Mutations in an antibody Fv against a DUF86 domain-containing protein

The target, a DUF86 domain-containing protein from Cyanobacteriota: MQRDKEYILDILEAARKICNYTDGVTFKEFCANEEKQDAVIRRITIIGEATKRLSAEFRQNYPQIEWQEVAGMRDVVVHDYNRVNVRMVWDVVQQDIPQLMSVLTSLEE

The starting Fv: VH: QVQLVESGPALVKPTQTLTLTCSFSGFSLSDVALYVSWIRQPPGKALEWLALIDSYDEKFYSSSLKTRLTISKDTSKSQVVLTMTNMDPVDTATYYCARALRQPYKPSLIIDLWGRGTLVTVSS VL: QPVLTQPPSASGTPGQRVTISCSGSSSNIGRNSVSWYQQVPGTAPKLLIYGDKKRPSGVPDRFSGSKSATSASLAISGLQSEDEADYYCAAWDYSRSERWVFGGGTKLTVL

This is the structural model for those sequences.
């Protein structure tokens, strides 16, 4: 319970960094930049790990969030032999991360 | 209101090229979460996926039919066009235009809205 | 043979529970969510179940979905005559150039 707030803040910080890393970046530019891809995937991994540490009680109280899918994002975007699905990373960044931030920010208040 | 409407010829002769237009309203393919797909159904038979196009102009085709299919879009006109070359009587089917949605955190798609379909008969 | 395998038919009487299976592989159902579509004869299909078990607005709670490993199941409890239709499962498949796959369909008859 007390640690859940710390994990939420960790998720939000990692999500903000993803948004900063990709601000003003086009899909074509993202596909050509492996260093940026790796930086984003590292933040996705941090989000997943922090999500796994949330209490079951906390997750049950907020069923509108797809906690299992959030926790497993890294495994979805990186497939066999650590190959990156760049399109999937991009879609997570553009669509899922902003929505996750919006929901989690409302919980802090 | 959100809808999709298929249009094109009801009758096509063997070897001709079929062109179908999907006109949609209530959404835009500038939305990166939305896709438009074509699916067909021969009379009395199962659904068969044909093609898909996304907001980035990435195109996906059924592997068995990809040499015969071309999908394109005009976002400003809210239209998606499918062409299918070398039509044969076995291609007689109802052709559906459909909207697909990306699922959060996954590459999975679902079809949440179907057009009414248009029957295309291929006959000499 | 379709990539997703469904029984070609199923039947039940009003009030009964009927299940329809969908067998796939690790490249489709094993990795991705399953959706189910209902098609009343003479009409376009409509979305019935998505995300393995979620119902869109307007779908009665007597329709339920489940998934285990590489198989999925649609259950219809309290069967009604209006449930007579064709039912299709679908999933995205990674085994080939990333493509959408449908099951062969199951014709449900309400006796």
């Amino acid at each position: 319970m007390q640690r859940d707030k710390e994990y939420i803040l960790d998720i939000l910080e990692a999500a903000r960094k993803i948004c900063n890393y990709t601000d003003g970046v086009t899909f074509k530019e993202f596909c050509a930049n492996e260093e940026k891809q790796d930086a984003v995937i590292r933040r996705i991994t941090i989000i997943g790990e922090a999500t796994k540490r949330l209490s079951a009680e906390f997750r049950q109280n907020y069923p509108q969030i797809e906690w299992q899918e959030v926790a497993g994002m890294r495994d979805v975007v990186v497939h066999d032999y650590n190959r990156v699905n760049v399109r999937m990373v991009w879609d997570v960044v553009q669509q899922d991360i902003p929505q996750l931030m919006s929901v989690l920010t409302s919980l802090e208040e | 209101q959100v809808q999709l409407v298929e249009s094109g010829p009801a009758l096509v002769k063997p070897t001709q090229t079929l062109t179908l237009t999907c006109s949609f309203s209530g959404f835009s393919l500038s939305d990166v979460a939305l896709y438009v797909s074509w699916i067909r159904q021969p009379p009395g038979k199962a659904l068969e996926w044909l093609a898909l196009i996304d907001s980035y102009d990435e195109k996906f085709y059924s592997s068995s039919l990809k040499t015969r299919l071309t999908i394109s879009k005009d976002t400003s006109k809210s239209q998606v066009v499918l062409t299918m070359t070398n039509m044969d009587p076995v291609d007689t089917a109802t052709y559906y235009c459909a909207r697909a949605l990306r699922q959060p955190y996954k590459p999975s798609l679902i079809i949440d809205l179907w057009g009414r379909g248009t029957l295309v008969t291929v006959s000499s | 043979q379709p990539v997703l395998t469904q029984p070609p038919s199923a039947s039940g009487t009003p009030g009964q529970r009927v299940t329809i299976s969908c067998s796939g592989s690790s490249s489709n159902i094993g990795r991705n969510s399953v959706s189910w579509y209902q098609q009343v004869p003479g009409t376009a299909p409509k979305l019935l179940i998505y995300g393995d078990k979620k119902r869109p607005s307007g779908v009665p709670d007597r329709f339920s979905g489940s998934k285990s490993a590489t198989s999925a199941s649609l259950a219809i409890s309290g069967l009604q005559s209006e449930d007579e239709a064709d039912y299709y499962c679908a999933a995205w498949d990674y085994s080939r150039s990333e493509r959408w796959v449908f099951g062969g369909g199951t014709k449900l008859t309400v006796l």

The site was mostly helical. Heavy CDR-H2 faced the target's Phe27, Arg87 and Trp90, while CDR-H3 lay across Val70, Met73, Val76 and Met88, among the acidic Glu69, Asp91 and Asp96. The light chain reached the target's loop residues Glu66 and Asp80.

All structures and effects described here were predicted by computation, not measured. Numbering is sequential along each chain; residues marked heavy or light belong to the antibody, and all others to the target. Each step was compared with the template, the best design up to that point.

Step 1. Heavy Tyr56 in CDR-H2 was changed to Asn. The tyrosine had rested against the target's Phe27, Arg87 and Trp90 and hydrogen-bonded to Trp90. With Asn in place, predicted binding was weaker than for the template. The variant could not be placed reliably; a small amide probably could not replace a ring among these aromatic neighbours.

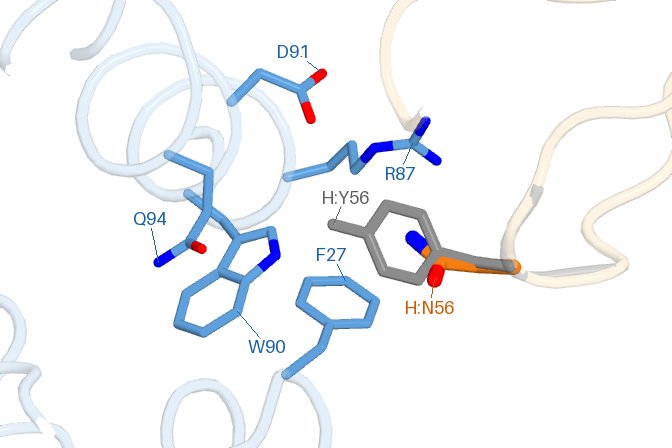
Heavy Tyr56 to Asn near target Phe27, Arg87 and Trp90, with the old side chain gray, the new one orange and target residues blue. The close-ups each come from a single predicted structure, whose polar contacts are dashed; some don't hold up in repeat predictions, and the text doesn't count them.

Step 2. The same heavy Tyr56 was changed to Gly. It seemed that this left predicted affinity much lower. The binding position was again uncertain, but glycine offers nothing to pack against Phe27 or Trp90 and may also have loosened the loop.

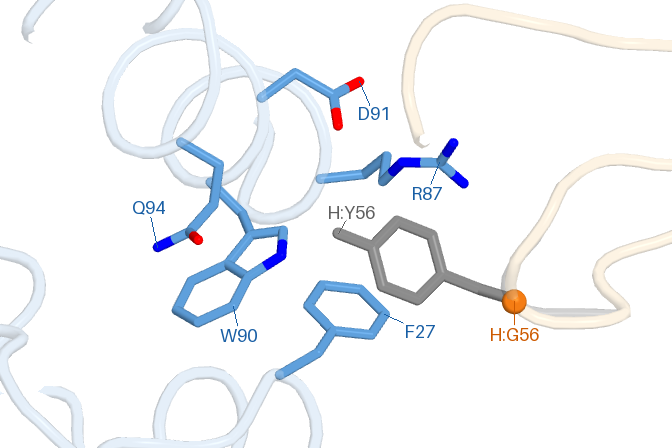
Heavy Tyr56 to Gly, overlaid on the template's pose near target Phe27, Arg87 and Trp90.

Step 3. Heavy Tyr105 in CDR-H3 was changed to Asn. Its ring had lain against the target's Glu66, Glu69, Val70, Met73 and Asp96, with a backbone hydrogen bond to Asp96. This Fv was expected to bind far less avidly. No dependable pose emerged, and a short polar group presumably left Val70 and Met73 uncovered.

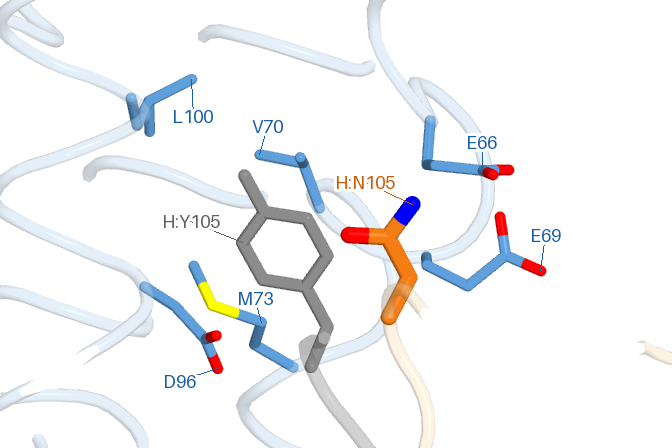
Heavy Tyr105 to Asn, overlaid on the template's pose near target Glu69, Val70, Met73 and Asp96.

Step 4. Heavy Pro107 in CDR-H3, which touched the target's Val76 and Met88, was changed to Leu. Incorporating Leu boosted predicted affinity, and this design became the template. Leucine kept the same partners, and heavy Arg102 now also leaned on Met88. A longer aliphatic side chain may have filled this hydrophobic patch better.

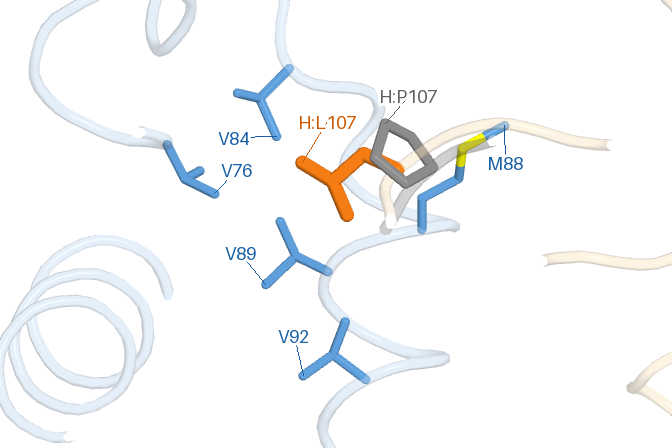
Heavy Pro107 to Leu beside target Val76, Met88 and Val89.

Step 5. Heavy Arg102 in CDR-H3 was changed to Leu. The arginine had formed salt bridges with the target's Asp91 and Asp96, hydrogen-bonded to Gln95 and packed against Met88 and Asp91. Under this mutation, computed affinity moved sharply downward. The new contacts were unresolved, but leucine could pair with neither carboxylate, which likely explained the loss.

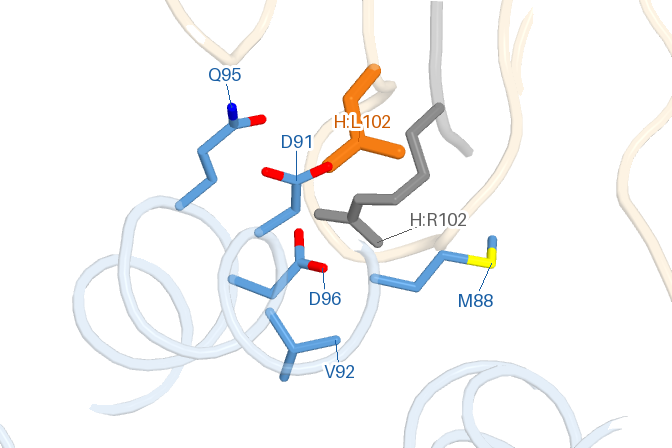
Heavy Arg102 to Leu near target Asp91, Gln95 and Asp96.

Step 6. Heavy Ala33 in CDR-H1 was changed to Tyr, and light Ser95 in CDR-L3 to Gly. The alanine had only grazed the target's Gln95, and the serine had no lasting contact. With both engineered in, the Fv was predicted to be a far looser partner, with no trustworthy pose. Crowding by tyrosine or a more flexible CDR-L3 was plausible, but the two could not be separated.

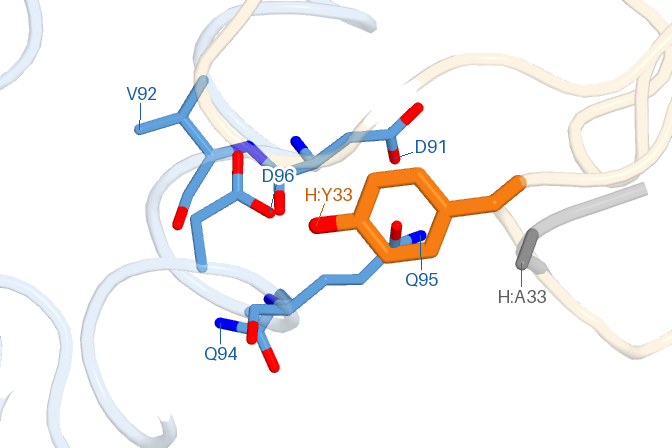
Heavy Ala33 to Tyr, overlaid on the template's pose near target Asp91, Gln94 and Gln95.

Step 7. Heavy Tyr56, the partner of the target's Phe27, Arg87 and Trp90, was changed to Pro. With Pro in place, modelled binding was much weaker than for the template. Proline held no consistent contact, and heavy Leu107 lost Val76. Together with Asn and Gly, this suggested that the position needed the reach and flat face of an aromatic side chain.

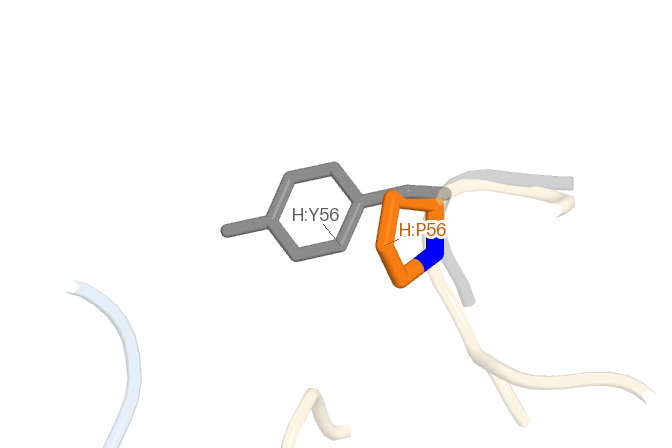
Heavy Tyr56 to Pro, with no target residue close enough to be drawn.

Step 8. Heavy Leu107, lying on the target's Val76 and Met88, was changed to Trp. This appeared to leave predicted affinity lower. Tryptophan kept Met88 and gained packing and a hydrogen bond with Asp91, but lost Val76. Light Tyr94 picked up Met88, while heavy Arg102 let go of it. The indole was probably too bulky to sit where leucine had.

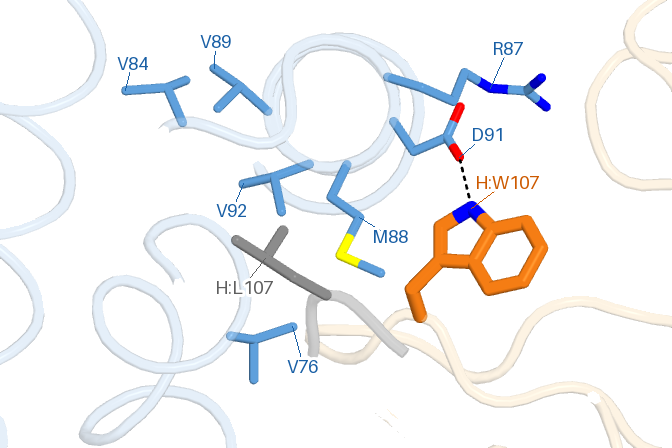
Heavy Leu107 to Trp near target Val76, Met88 and Asp91.

Step 9. In CDR-H3, heavy Arg102 was changed to Gly and heavy Pro104 to Leu. The arginine had bridged the target's Asp91 and Asp96, while the proline merely brushed Glu69 and Asp96. The variant was expected to bind far less avidly, and its placement was unclear. Losing the charge may have sufficed, as step 5 suggested, though either mutation could have reshaped the loop.

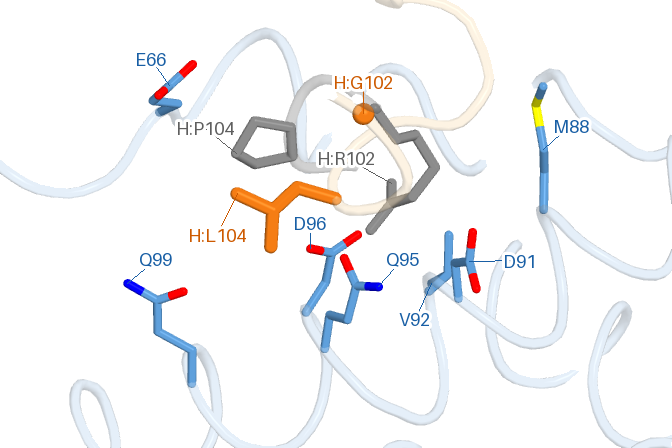
Heavy Arg102 to Gly and heavy Pro104 to Leu near target Asp91, Gln95 and Asp96.

Step 10. Heavy Tyr105, then against the target's Glu69, Val70, Met73 and Asp96, was changed to Trp. Incorporating Trp raised predicted affinity, and the variant became the template. Tryptophan kept those contacts and the backbone bond to Asp96, and also reached Val92, Ile97 and Leu100. Heavy Leu107 gained Met73. This pocket apparently had more nonpolar surface than tyrosine could cover, consistent with the poor showing of Asn.

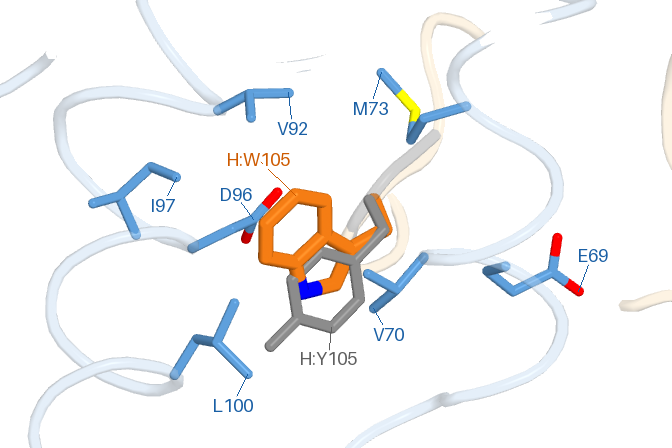
Heavy Tyr105 to Trp among target Val70, Met73, Val92, Ile97 and Leu100.

Step 11. Heavy Gln103 in CDR-H3 was changed to Glu, and light Arg31 in CDR-L1 to His. The glutamine had no regular partner; the arginine had packed against the target's His79 and Asp80, forming a salt bridge with Asp80. Under the pair, computed affinity moved upward, and both were carried into the template. Heavy Glu103 likewise stayed clear of the target, while light His31 gave up Asp80 and both packed against and hydrogen-bonded to His79. That fit may have helped, but this step alone could not assign credit.

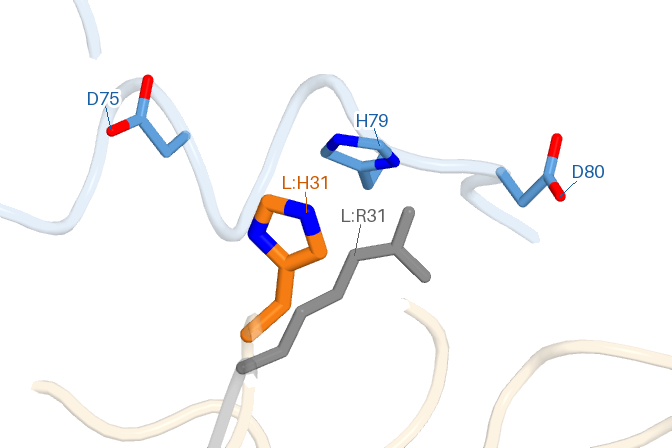
Light Arg31 to His beside target His79 and Asp80.

Step 12. In CDR-H2, heavy Ser55 and heavy Glu58 were both changed to Asp. The serine had just skimmed the target's Arg87, and the glutamate had rested on Phe27. With these engineered in, the Fv was modelled as a looser partner. Heavy Asp55 formed a salt bridge with Arg87 and heavy Asp58 with Arg83, but the Phe27 contact went, as did a backbone hydrogen bond from heavy Val32 to Arg87. The new charge pairs apparently did not repay those losses; neither mutation was tested alone.

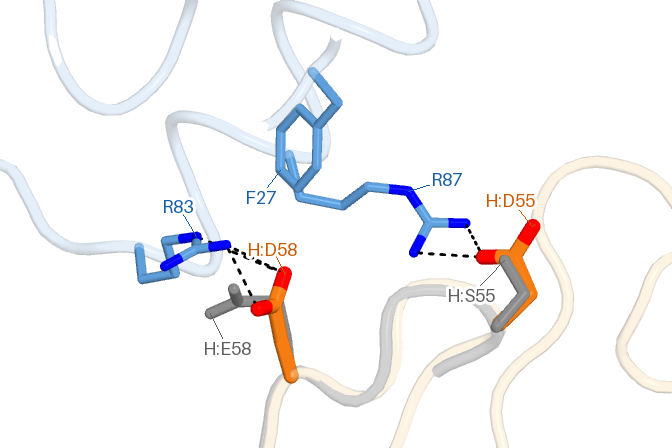
Heavy Ser55 to Asp and heavy Glu58 to Asp near target Phe27, Arg83 and Arg87.

Step 13. Heavy Arg102 was again changed to Leu, now in the updated template, where it also hydrogen-bonded to the backbone of the target's Asp91. With Leu in place, predicted binding was far weaker, and no pose was convincing. The gains elsewhere seemingly could not replace the salt bridges to Asp91 and Asp96.

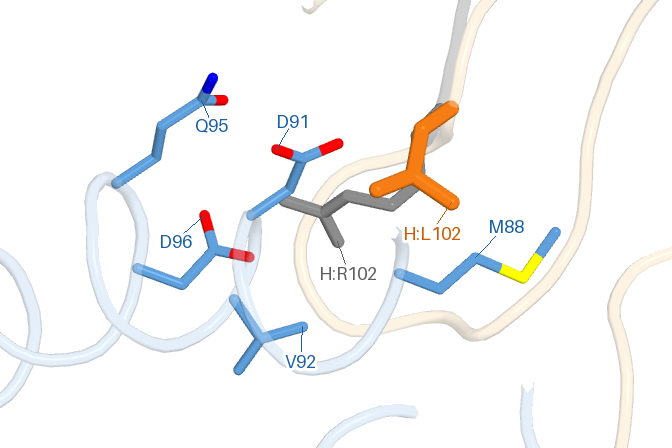
Heavy Arg102 to Leu in the updated template, near target Met88, Asp91 and Asp96.

Step 14. Heavy Arg102 to Leu was combined with heavy Trp105 to Tyr. The arginine had held the target's Asp91 and Asp96, and the tryptophan had filled the pocket around Met73 and Ile97. It seemed that the pair left predicted affinity much lower. The geometry was uncertain, and since Leu alone had already cost heavily, the share due to tyrosine was unknown.

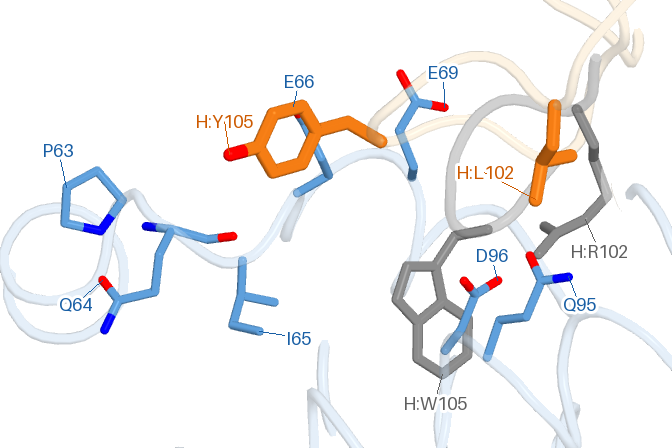
Heavy Arg102 to Leu and heavy Trp105 to Tyr, overlaid on the template's pose near target Glu66, Glu69 and Asp96.

Step 15. Light His31, paired with the target's His79, was changed back to Arg, with heavy Glu103 retained. This Fv was expected to bind less avidly. Arginine regained the Asp80 salt bridge but lost His79; heavy Val32 picked up Gln95, and heavy Glu58 formed a salt bridge with Arg87. This isolated histidine as the preferred residue in this background, perhaps because its close fit to His79 outweighed an exposed charge pair.

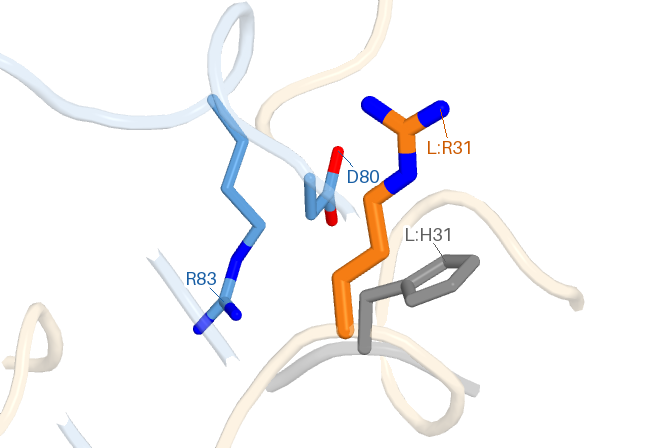
Light His31 to Arg near target Asp80 and Arg83.

The best design was the template from step 11, carrying heavy Gln103 to Glu, heavy Tyr105 to Trp, heavy Pro107 to Leu and light Arg31 to His. It was predicted to bind far better than the starting Fv, with a confidently modelled interface.

Its sequence: VH: QVQLVESGPALVKPTQTLTLTCSFSGFSLSDVALYVSWIRQPPGKALEWLALIDSYDEKFYSSSLKTRLTISKDTSKSQVVLTMTNMDPVDTATYYCARALREPWKLSLIIDLWGRGTLVTVSS VL: QPVLTQPPSASGTPGQRVTISCSGSSSNIGHNSVSWYQQVPGTAPKLLIYGDKKRPSGVPDRFSGSKSATSASLAISGLQSEDEADYYCAAWDYSRSERWVFGGGTKLTVL

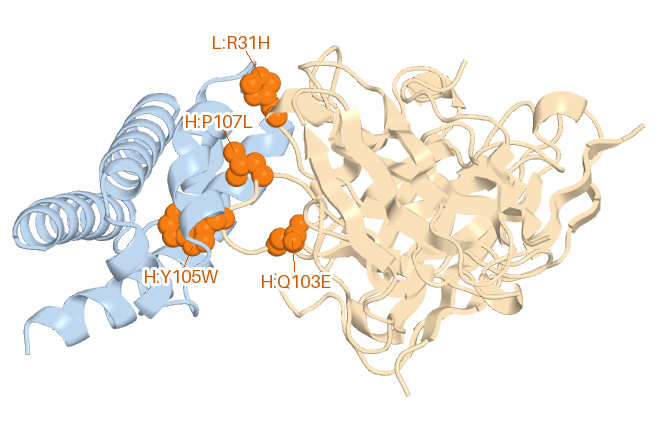
The final complex, with the target pale blue, the antibody pale orange and the mutated side chains as orange spheres.

The predictions favored a hydrophobic CDR-H3 anchored by charge. Heavy position 105 did best with Trp, in the target pocket of Val70, Met73, Val92, Ile97 and Leu100. Heavy 107 suited a medium aliphatic residue, with Leu finally covering Met73, Val76, Val77, Met88 and Val89. Heavy 102 called for Arg between Asp91 and Asp96, heavy 56 for Tyr against Phe27, Arg87 and Trp90, and light 31 for His beside His79. Salt bridges from heavy Asp54 to Arg87, heavy Lys106 to Glu69 and light Lys54 to Glu66 were present at both start and finish but went untested, and heavy Glu103 was never assessed alone.

The predictions disfavored removing the charge at heavy 102, putting small residues at heavy 56 or 105, and placing Trp at heavy 107. Extra salt bridges around the rim did not pay when they came at the expense of existing packing and hydrogen bonds.